A binder for this site on a thioredoxin family protein from Bacillaceae has to cover a chemically mixed surface. Leucines, a tyrosine and a histidine lie close to several carboxylates and a lysine, so burying the nonpolar groups risks taking water from charges that then need partners. Every structure and outcome here comes from prediction, and none has been checked by experiment.

Target sequence: MDKVYFYTKENCSLCDDAEAFLEMFQQDYEFEIEKRDIYTNDDWLEKYHLLIPVITIKDIELDCEHVDYGTLQRTIEDNLPIRKR

Starting minibinder, 92 residues: NHNSKEALKNLKNLKKELKKIKKLFKIAKKNEDKKEALADVTTLLDMVGENHHKIHRYIKEFPKYADEYLKEKIKYDALHKELVKEYKKLKQ

Modelled complex:
Amino acid sequence: MDKVYFYTKENCSLCDDAEAFLEMFQQDYEFEIEKRDIYTNDDWLEKYHLLIPVITIKDIELDCEHVDYGTLQRTIEDNLPIRKR
Amino acid sequence: NHNSKEALKNLKNLKKELKKIKKLFKIAKKNEDKKEALADVTTLLDMVGENHHKIHRYIKEFPKYADEYLKEKIKYDALHKELVKEYKKLKQ
């Protein structure tokens, strides 16, 4: 199953919105969400602290400038399989 | 006009917050209690992140003022680098 990496932290409203979008798309597309709290890893903190929420889908990295419903939808549709139900 | 007043108010608030964060950072760096200093620096990192997100939003909302906001972004980026450096030092 394809993995989507989600870099986030506590008390981040943009991150909460991004997580909700991912969970909604997970109903129609087949992928697993791996949630990564940046404060649990110094390399993640240094790299992603100003960019969160950051979502990695295949080789594509979407940061806070690009994480919105339409961009996520298009990126997921183009790269992840439709869920068979 | 109303949009210009809002853009300038937001810019003033960003400058005020930067000054506040810098003052609190100086205090945190002098605190010999590493656990307390780490908590303070973490709070300051979050404040910088919040204001950095605001700057990105304000540039989109008020493109006429983008140059002024970008000048503030540069200052927040510099402060962020210093805060991350101190955070890593205090965790060791």
């Amino acid at each position: 199953m394809d993995k989507v990496y989600f870099y986030t932290k506590e008390n981040c409203s943009l991150c909460d919105d991004a997580e909700a979008f991912l969970e909604m798309f997970q109903q129609d597309y087949e992928f697993e969400i791996e949630k990564r709290d940046i404060y649990t890893n110094d390399d993640w903190l240094e790299k992603y602290h100003l960019l969160i929420p950051v979502i990695t889908i295949k080789d594509i990295e979407l940061d806070c400038e690009h994480v919105d419903y339409g961009t996520l939808q298009r990126t997921i549709e183009d790269n992840l399989p439709i869920r068979k139900r | 006009n109303h949009n210009s007043k809002e853009a300038l108010k937001n810019l003033k608030n960003l400058k005020k917050e930067l000054k506040k964060i810098k003052k609190l950072f100086k205090i945190a760096k002098k605190n010999e209690d590493k656990k307390e200093a780490l908590a303070d620096v973490t709070t300051l990192l979050d404040m910088v992140g919040e204001n950095h997100h605001k700057i990105h939003r304000y540039i989109k909302e008020f493109p006429k003022y983008a140059d002024e906001y970008l000048k503030e972004k540069i200052k927040y980026d510099a402060l962020h680098k210093e805060l991350v450096k101190e955070y890593k030092k205090l965790k060791q």

The binder meets the target with helix 2, which includes positions 42 to 60, and helix 3, which includes 73 to 91. Each variant is compared with the parent, the best design up to that point.

The first change is H56→L, in helix 2, where the histidine lies against target E65 and hydrogen-bonds to it. Predicted affinity is higher, and this variant becomes the parent. Leucine keeps the packing without the hydrogen bond, which suggests that covering the glutamate's carbon stem is worth more than that polar link.

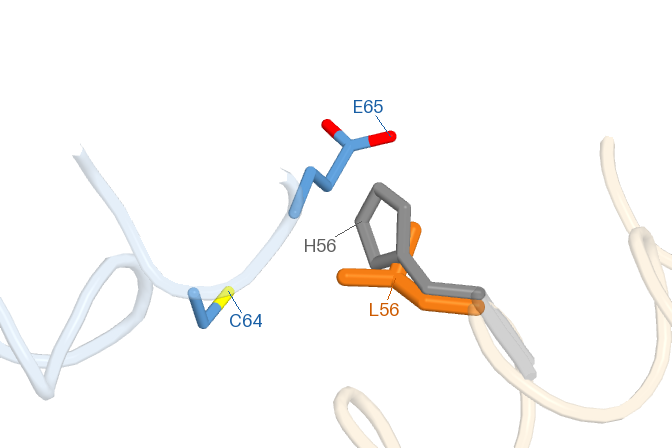
H56→L beside target C64 and E65, with the old side chain gray, the new one orange and target residues blue. The close-ups each come from a single predicted structure, whose polar contacts are dashed; the discussion ignores those that don't recur across predictions.

In helix 3, D77→E lengthens an aspartate that only grazes target L50. The modelled interaction gets stronger, and the change is kept. Glutamate rests against L50, probably because its extra methylene adds reach while the charge stays the same.

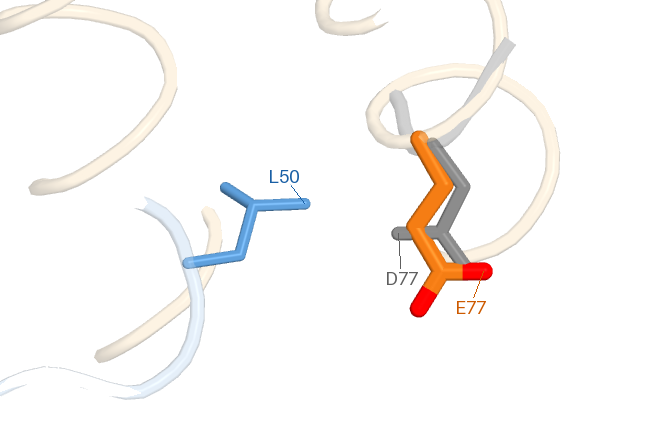
D77→E near target L50.

G49→I adds a branched side chain to helix 2, where glycine makes only faint contact with target H49 and L50. The variant is a poorer predicted binder and is set aside. Isoleucine reaches target K9, H49 and I52, while binder L56 gains target C64 and binder K73 pairs with target E65. The added contacts do not explain the loss, though crowding is possible.

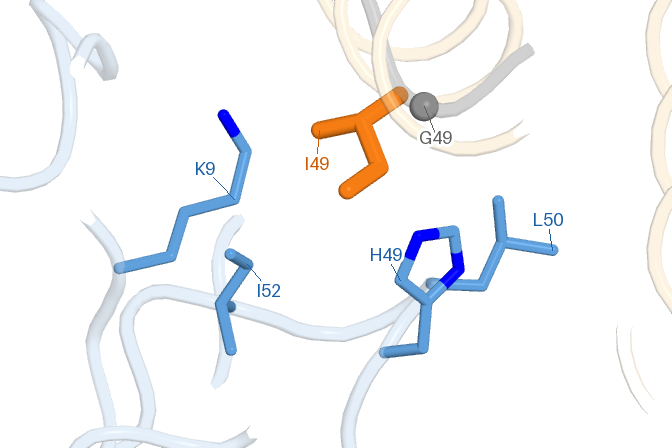
G49→I among target K9, H49, L50 and I52.

H80→K and Y87→H come together in helix 3. The old histidine hydrogen-bonds to target H49 and lies against it and L50, while the tyrosine covers target Y39 and L45. The pair is predicted to stabilize the complex, and both changes enter the parent. K80 keeps the packing and hydrogen-bonds to the backbone of target E46. H87 retains only target L45, and the binder's own L45 now meets target Y39. Lysine's long stem and terminal donor seem well suited here, but neither change can be credited alone.

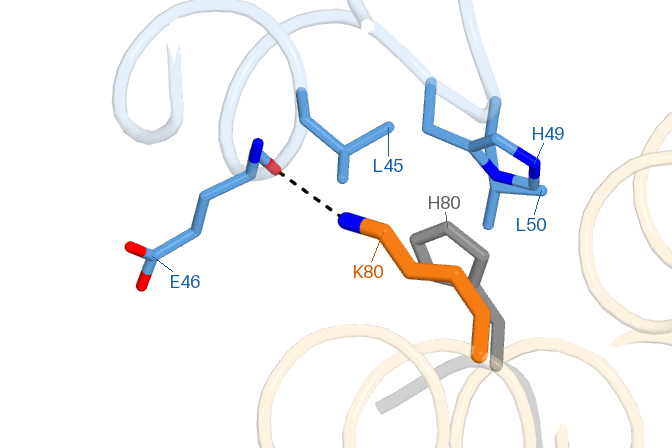
H80→K with target L45, E46, H49 and L50.

V84→I and K88→P alter a valine resting on target E46 and a lysine that lies against D42 and forms a salt bridge with E46. Predicted affinity is far lower. Isoleucine adds contact with target L45, but proline loses the bridge and scarcely reaches D42. Proline also lacks the amide hydrogen that a helix uses, making it the likelier cause.

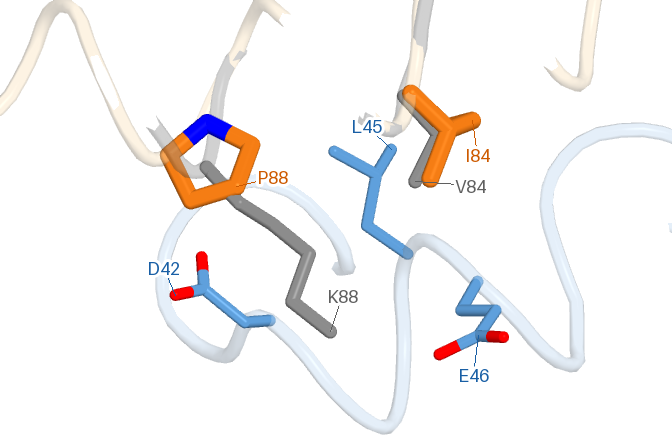
V84→I and K88→P opposite target D42, L45 and E46.

G49→Q puts a polar side chain at the glycine that skims target H49 and L50. The modelled interaction gets weaker, so glycine stays. Glutamine lies against target K9 and I52. Since nonpolar and polar replacements both lose ground, this position may simply have little room.

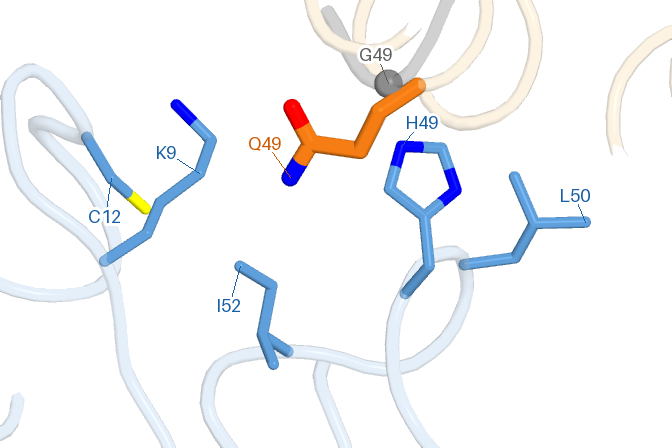
G49→Q with target K9, C12, H49, L50 and I52.

T42→V and L45→Q change two helix 2 residues that lean on target Y39, with the leucine also touching H49 and making a backbone hydrogen bond with it. The combination is predicted to be severely damaging. All these contacts persist, so they do not account for the result. Burying a polar amide in place of leucine could be costly, as could losing the threonine hydroxyl.

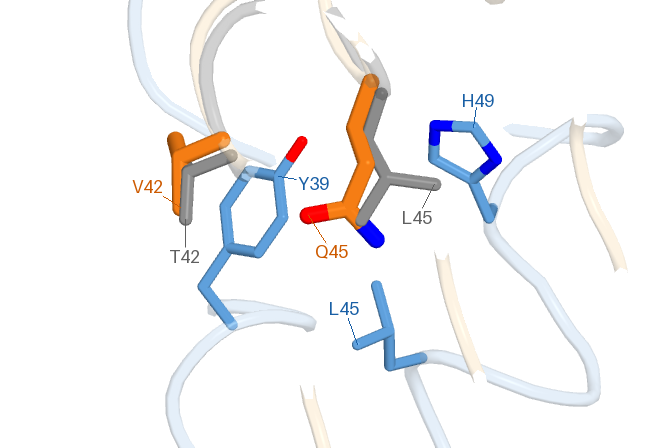
T42→V and L45→Q against target Y39, L45 and H49.

V48→G removes a helix 2 side chain that brushes target H49 and L50, while K88→R replaces the lysine that touches D42 and pairs with E46. This variant is a much poorer predicted binder. Glycine has no lasting contact, whereas arginine bridges to target D42, D43 and E46 and hydrogen-bonds to the D42 backbone. Glycine may loosen the helix by more than these links can repay, although arginine is not tested separately.

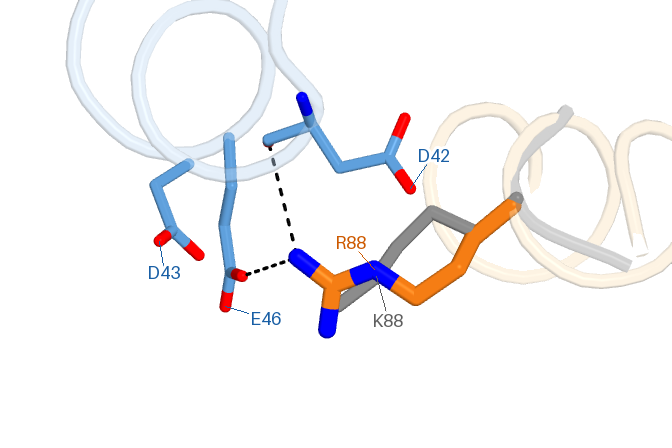
K88→R facing target D42, D43 and E46.

V84→N and K91→M replace the valine on target E46 and the helix 3 lysine paired with target D42. Together they are predicted to destabilize the complex greatly. Asparagine still touches E46, but methionine hardly meets D42. Binder H53 trades packing on target L14 for I52, and binder E77 leaves target L50. The missing salt bridge and asparagine's weak preference for helices may both contribute.

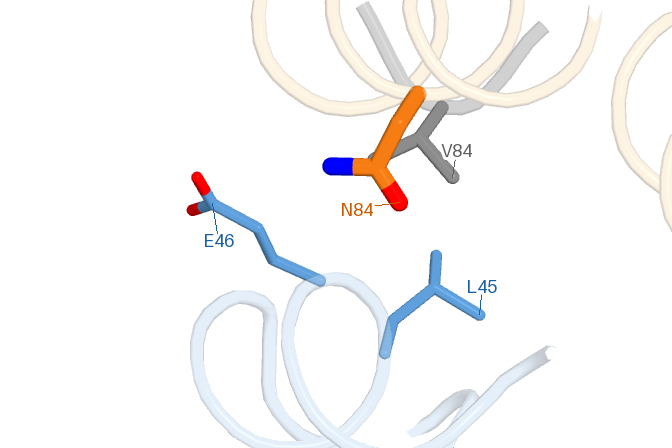
V84→N next to target L45 and E46.

L56→R offers a positive charge where leucine covers target E65. Predicted affinity is lower. Arginine packs and pairs with E65 and hydrogen-bonds to the backbone of target L50, and binder K60 also pairs with E65. However, binder H53 loses target C64 and its hydrogen bond to the I52 backbone, and binder E77 loses L50. Leucine outperforms both histidine and arginine, perhaps because it fits without imposing the geometry of a polar bond.

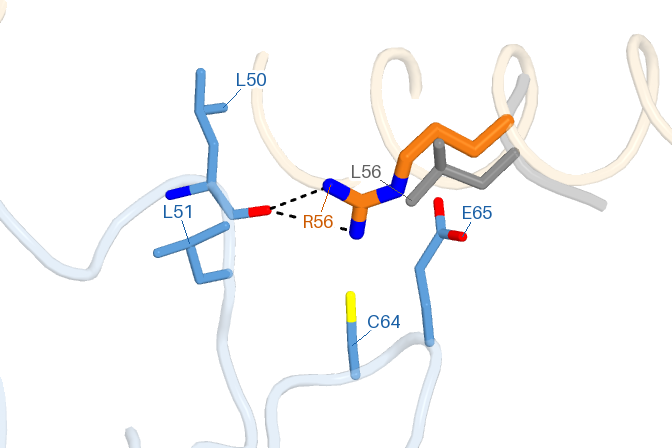
L56→R with target L50, L51, C64 and E65.

H53→N and H87→R replace both a helix 2 histidine, which touches target L14 and C64 and hydrogen-bonds to the I52 backbone, and the histidine on target L45. The result is a poorer predicted binder. Arginine keeps L45, pairs with target D42 and hydrogen-bonds to the Y39 backbone, but asparagine only just reaches L14. The lost ring at 53 plausibly outweighs those gains.

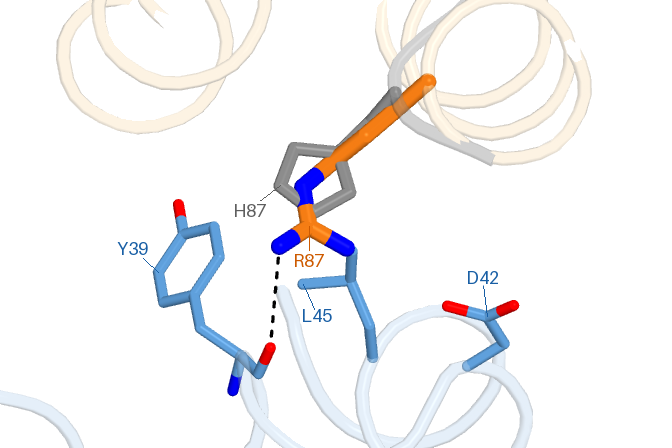
H87→R near target Y39, D42 and L45.

D46→N and K80→M each remove a charge. The helix 2 aspartate pairs with target K9 and hydrogen-bonds to Y39, and the lysine links to the E46 backbone while lying on H49 and L50. The modelled interaction gets weaker. Asparagine hydrogen-bonds to target K9 and touches N11, and methionine keeps only L50. The binder shifts, gaining contacts with target S13 and C64, while its T42 leaves target Y39 and its L45 leaves H49. The original polar links probably help hold it in register.

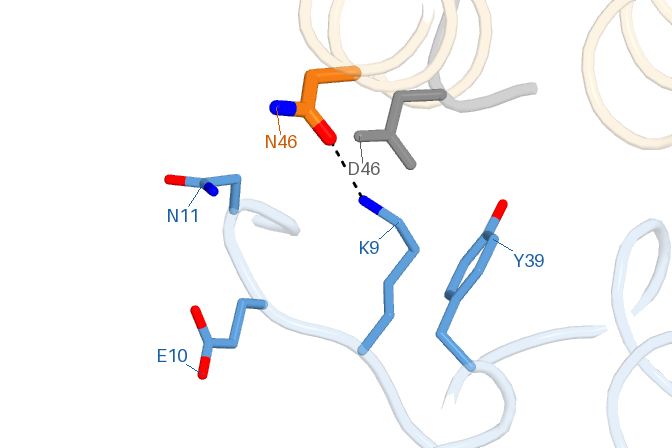
D46→N with target K9, E10, N11 and Y39.

L45→I accompanies D46→N next, altering the leucine on target Y39 and H49 and the aspartate linked to K9 and Y39. Predicted affinity falls sharply. Isoleucine merely grazes Y39, and asparagine has just a hydrogen bond to K9. The binder moves again, forming some new contacts, but its H52 loses target L50, its H53 loses C64, and its K80 switches from the backbone of target E46 to that of H49. Branching near the backbone may fit poorly at 45, compounding the lost charge.

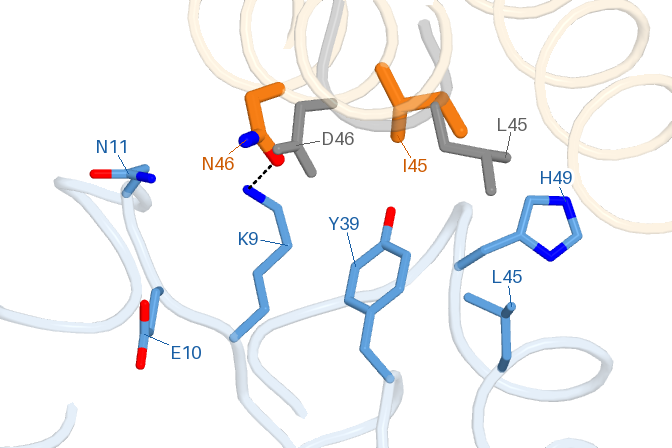
L45→I and D46→N with target K9, E10, N11, Y39, L45 and H49.

D46→E lengthens the aspartate that engages target K9 and Y39, and H87→G removes the ring on target L45. The pair is predicted to be highly damaging. No reliable binding arrangement emerges, so new contacts cannot be read. Either the longer acid or a flexible glycine in helix 3 could be responsible.

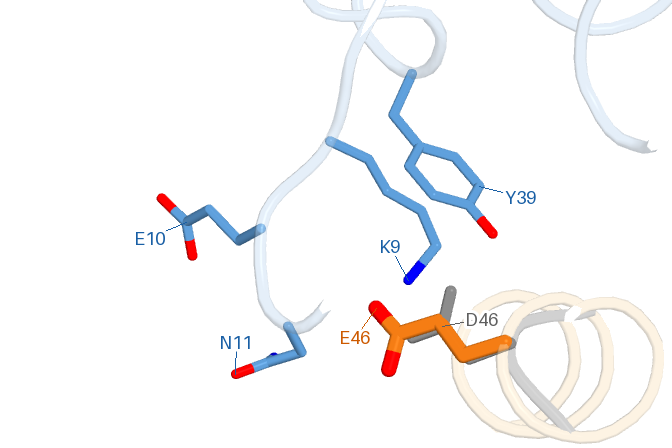
D46→E near target K9, E10 and Y39, as well as N11, with the variant overlaid on the parent's pose.

K91→Y puts an aromatic ring in place of the lysine paired with target D42. The modelled interaction gets much weaker. Tyrosine lies on target T40 and hydrogen-bonds to its backbone, and the L45 residues of the two chains meet. Binder H53 loses target L14, and binder E77 loses L50. This single change suggests that neutral contacts cannot replace the charge pair with D42.

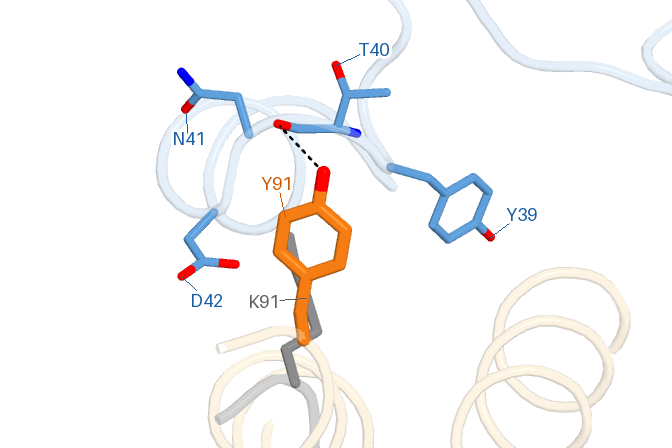
K91→Y beside target Y39, T40, N41 and D42.

K60→E reverses a helix 2 charge that lies at the fringe of target E65, and K91→P removes the partner of target D42. The changes are predicted to destabilize the complex severely. Neither new residue holds a target contact. Repulsion from E65, the lost bridge and proline's effect on the helix end are all plausible costs.

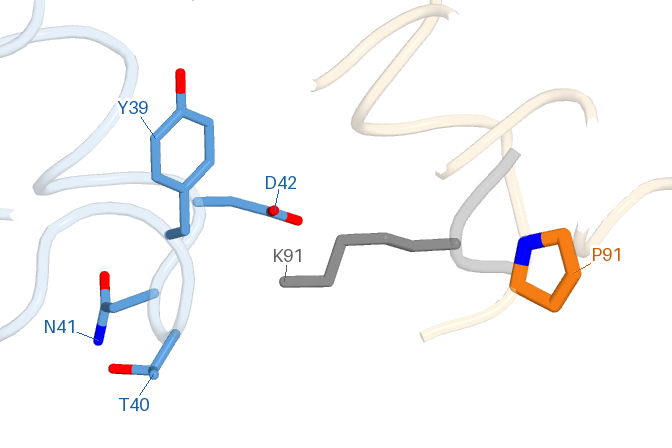
K91→P with target Y39, T40, N41 and D42.

K60→L and K91→R revisit the lysine just within reach of target E65 and the one bridging to D42. Predicted affinity is lower. Leucine finds no stable contact, while arginine keeps the bridge and adds packing and a backbone hydrogen bond at target T40. Binder V84 gains target L45, but binder H53 loses C64 and the I52 backbone, and binder K88 loses its bridge to E46. The retained charge may explain why this loss is smaller than with the other replacements at 91.

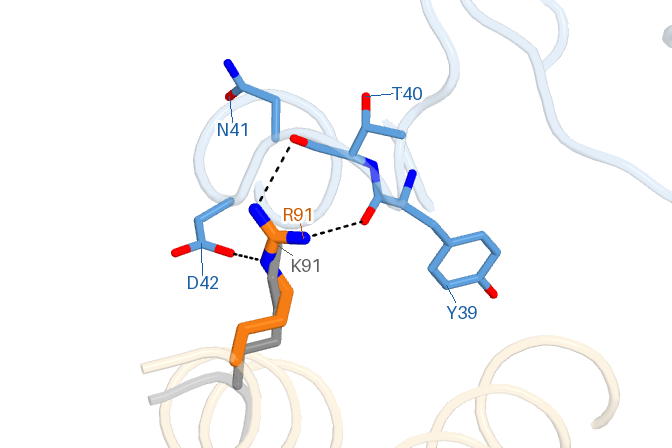
K91→R opposite target Y39, T40, N41 and D42.

D46→L and H52→N replace the aspartate linked to target K9 and Y39 and a helix 2 histidine resting on L50. The variant is a far poorer predicted binder. The model cannot place it on the target with confidence. Leucine offers K9 no polar partner and asparagine has less surface to cover L50, so both may contribute.

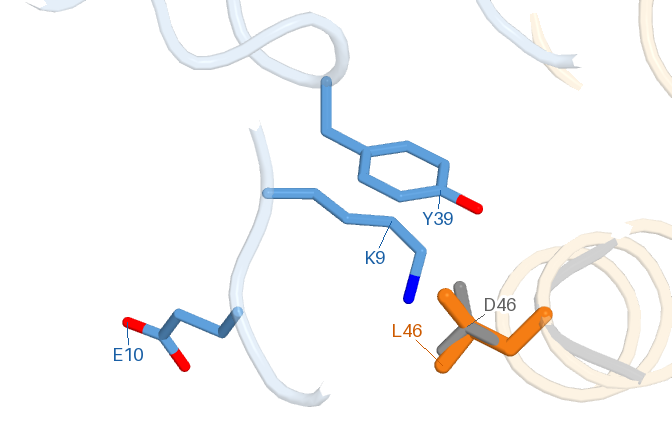
D46→L near target K9, E10 and Y39, with the variant superimposed on the parent's pose.

The best design carries H56→L, D77→E, H80→K and Y87→H. It is a far better predicted binder than the start, and its interface is modelled with confidence.

Final sequence: NHNSKEALKNLKNLKKELKKIKKLFKIAKKNEDKKEALADVTTLLDMVGENHHKILRYIKEFPKYADEYLKEKIKYEALKKELVKEHKKLKQ

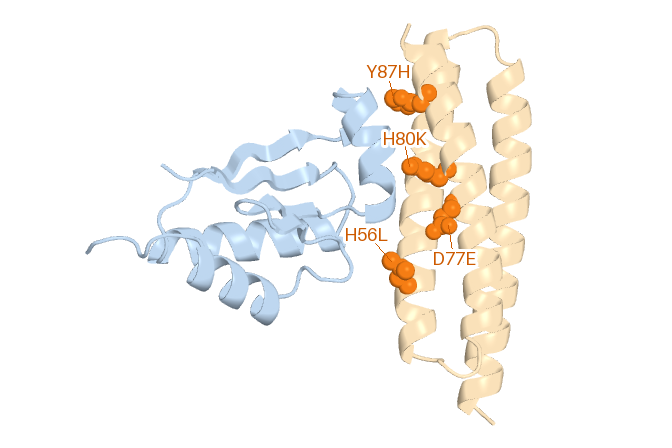
The final complex, with the target pale blue, the binder pale orange and side chains that differ from the start as orange spheres.

On helix 2, the predictions favor leucine at 45 against target Y39 and H49, aspartate at 46 for target K9 and Y39, and histidines at 52 and 53 to cover target L50, L14 and C64. Position 49 does best as glycine, and 56 as leucine against target E65. On helix 3, they favor glutamate at 77 reaching target L50, lysine at 80 for the target's E46 backbone, and valine at 84 and histidine at 87 over target E46 and L45. Lysines at 88 and 91 answer the charges of target E46 and D42.

The evidence is clearest at binder positions 49, 56, 77 and 91, where changes are tested singly, and the other preferences rest on paired changes. The predictions argue against bulk at 49, loss of the charge at 46 or 91, and new prolines or glycines in the contact helices. Extra salt bridges are not enough in themselves, especially when binder H53 loses its hold on the target in exchange.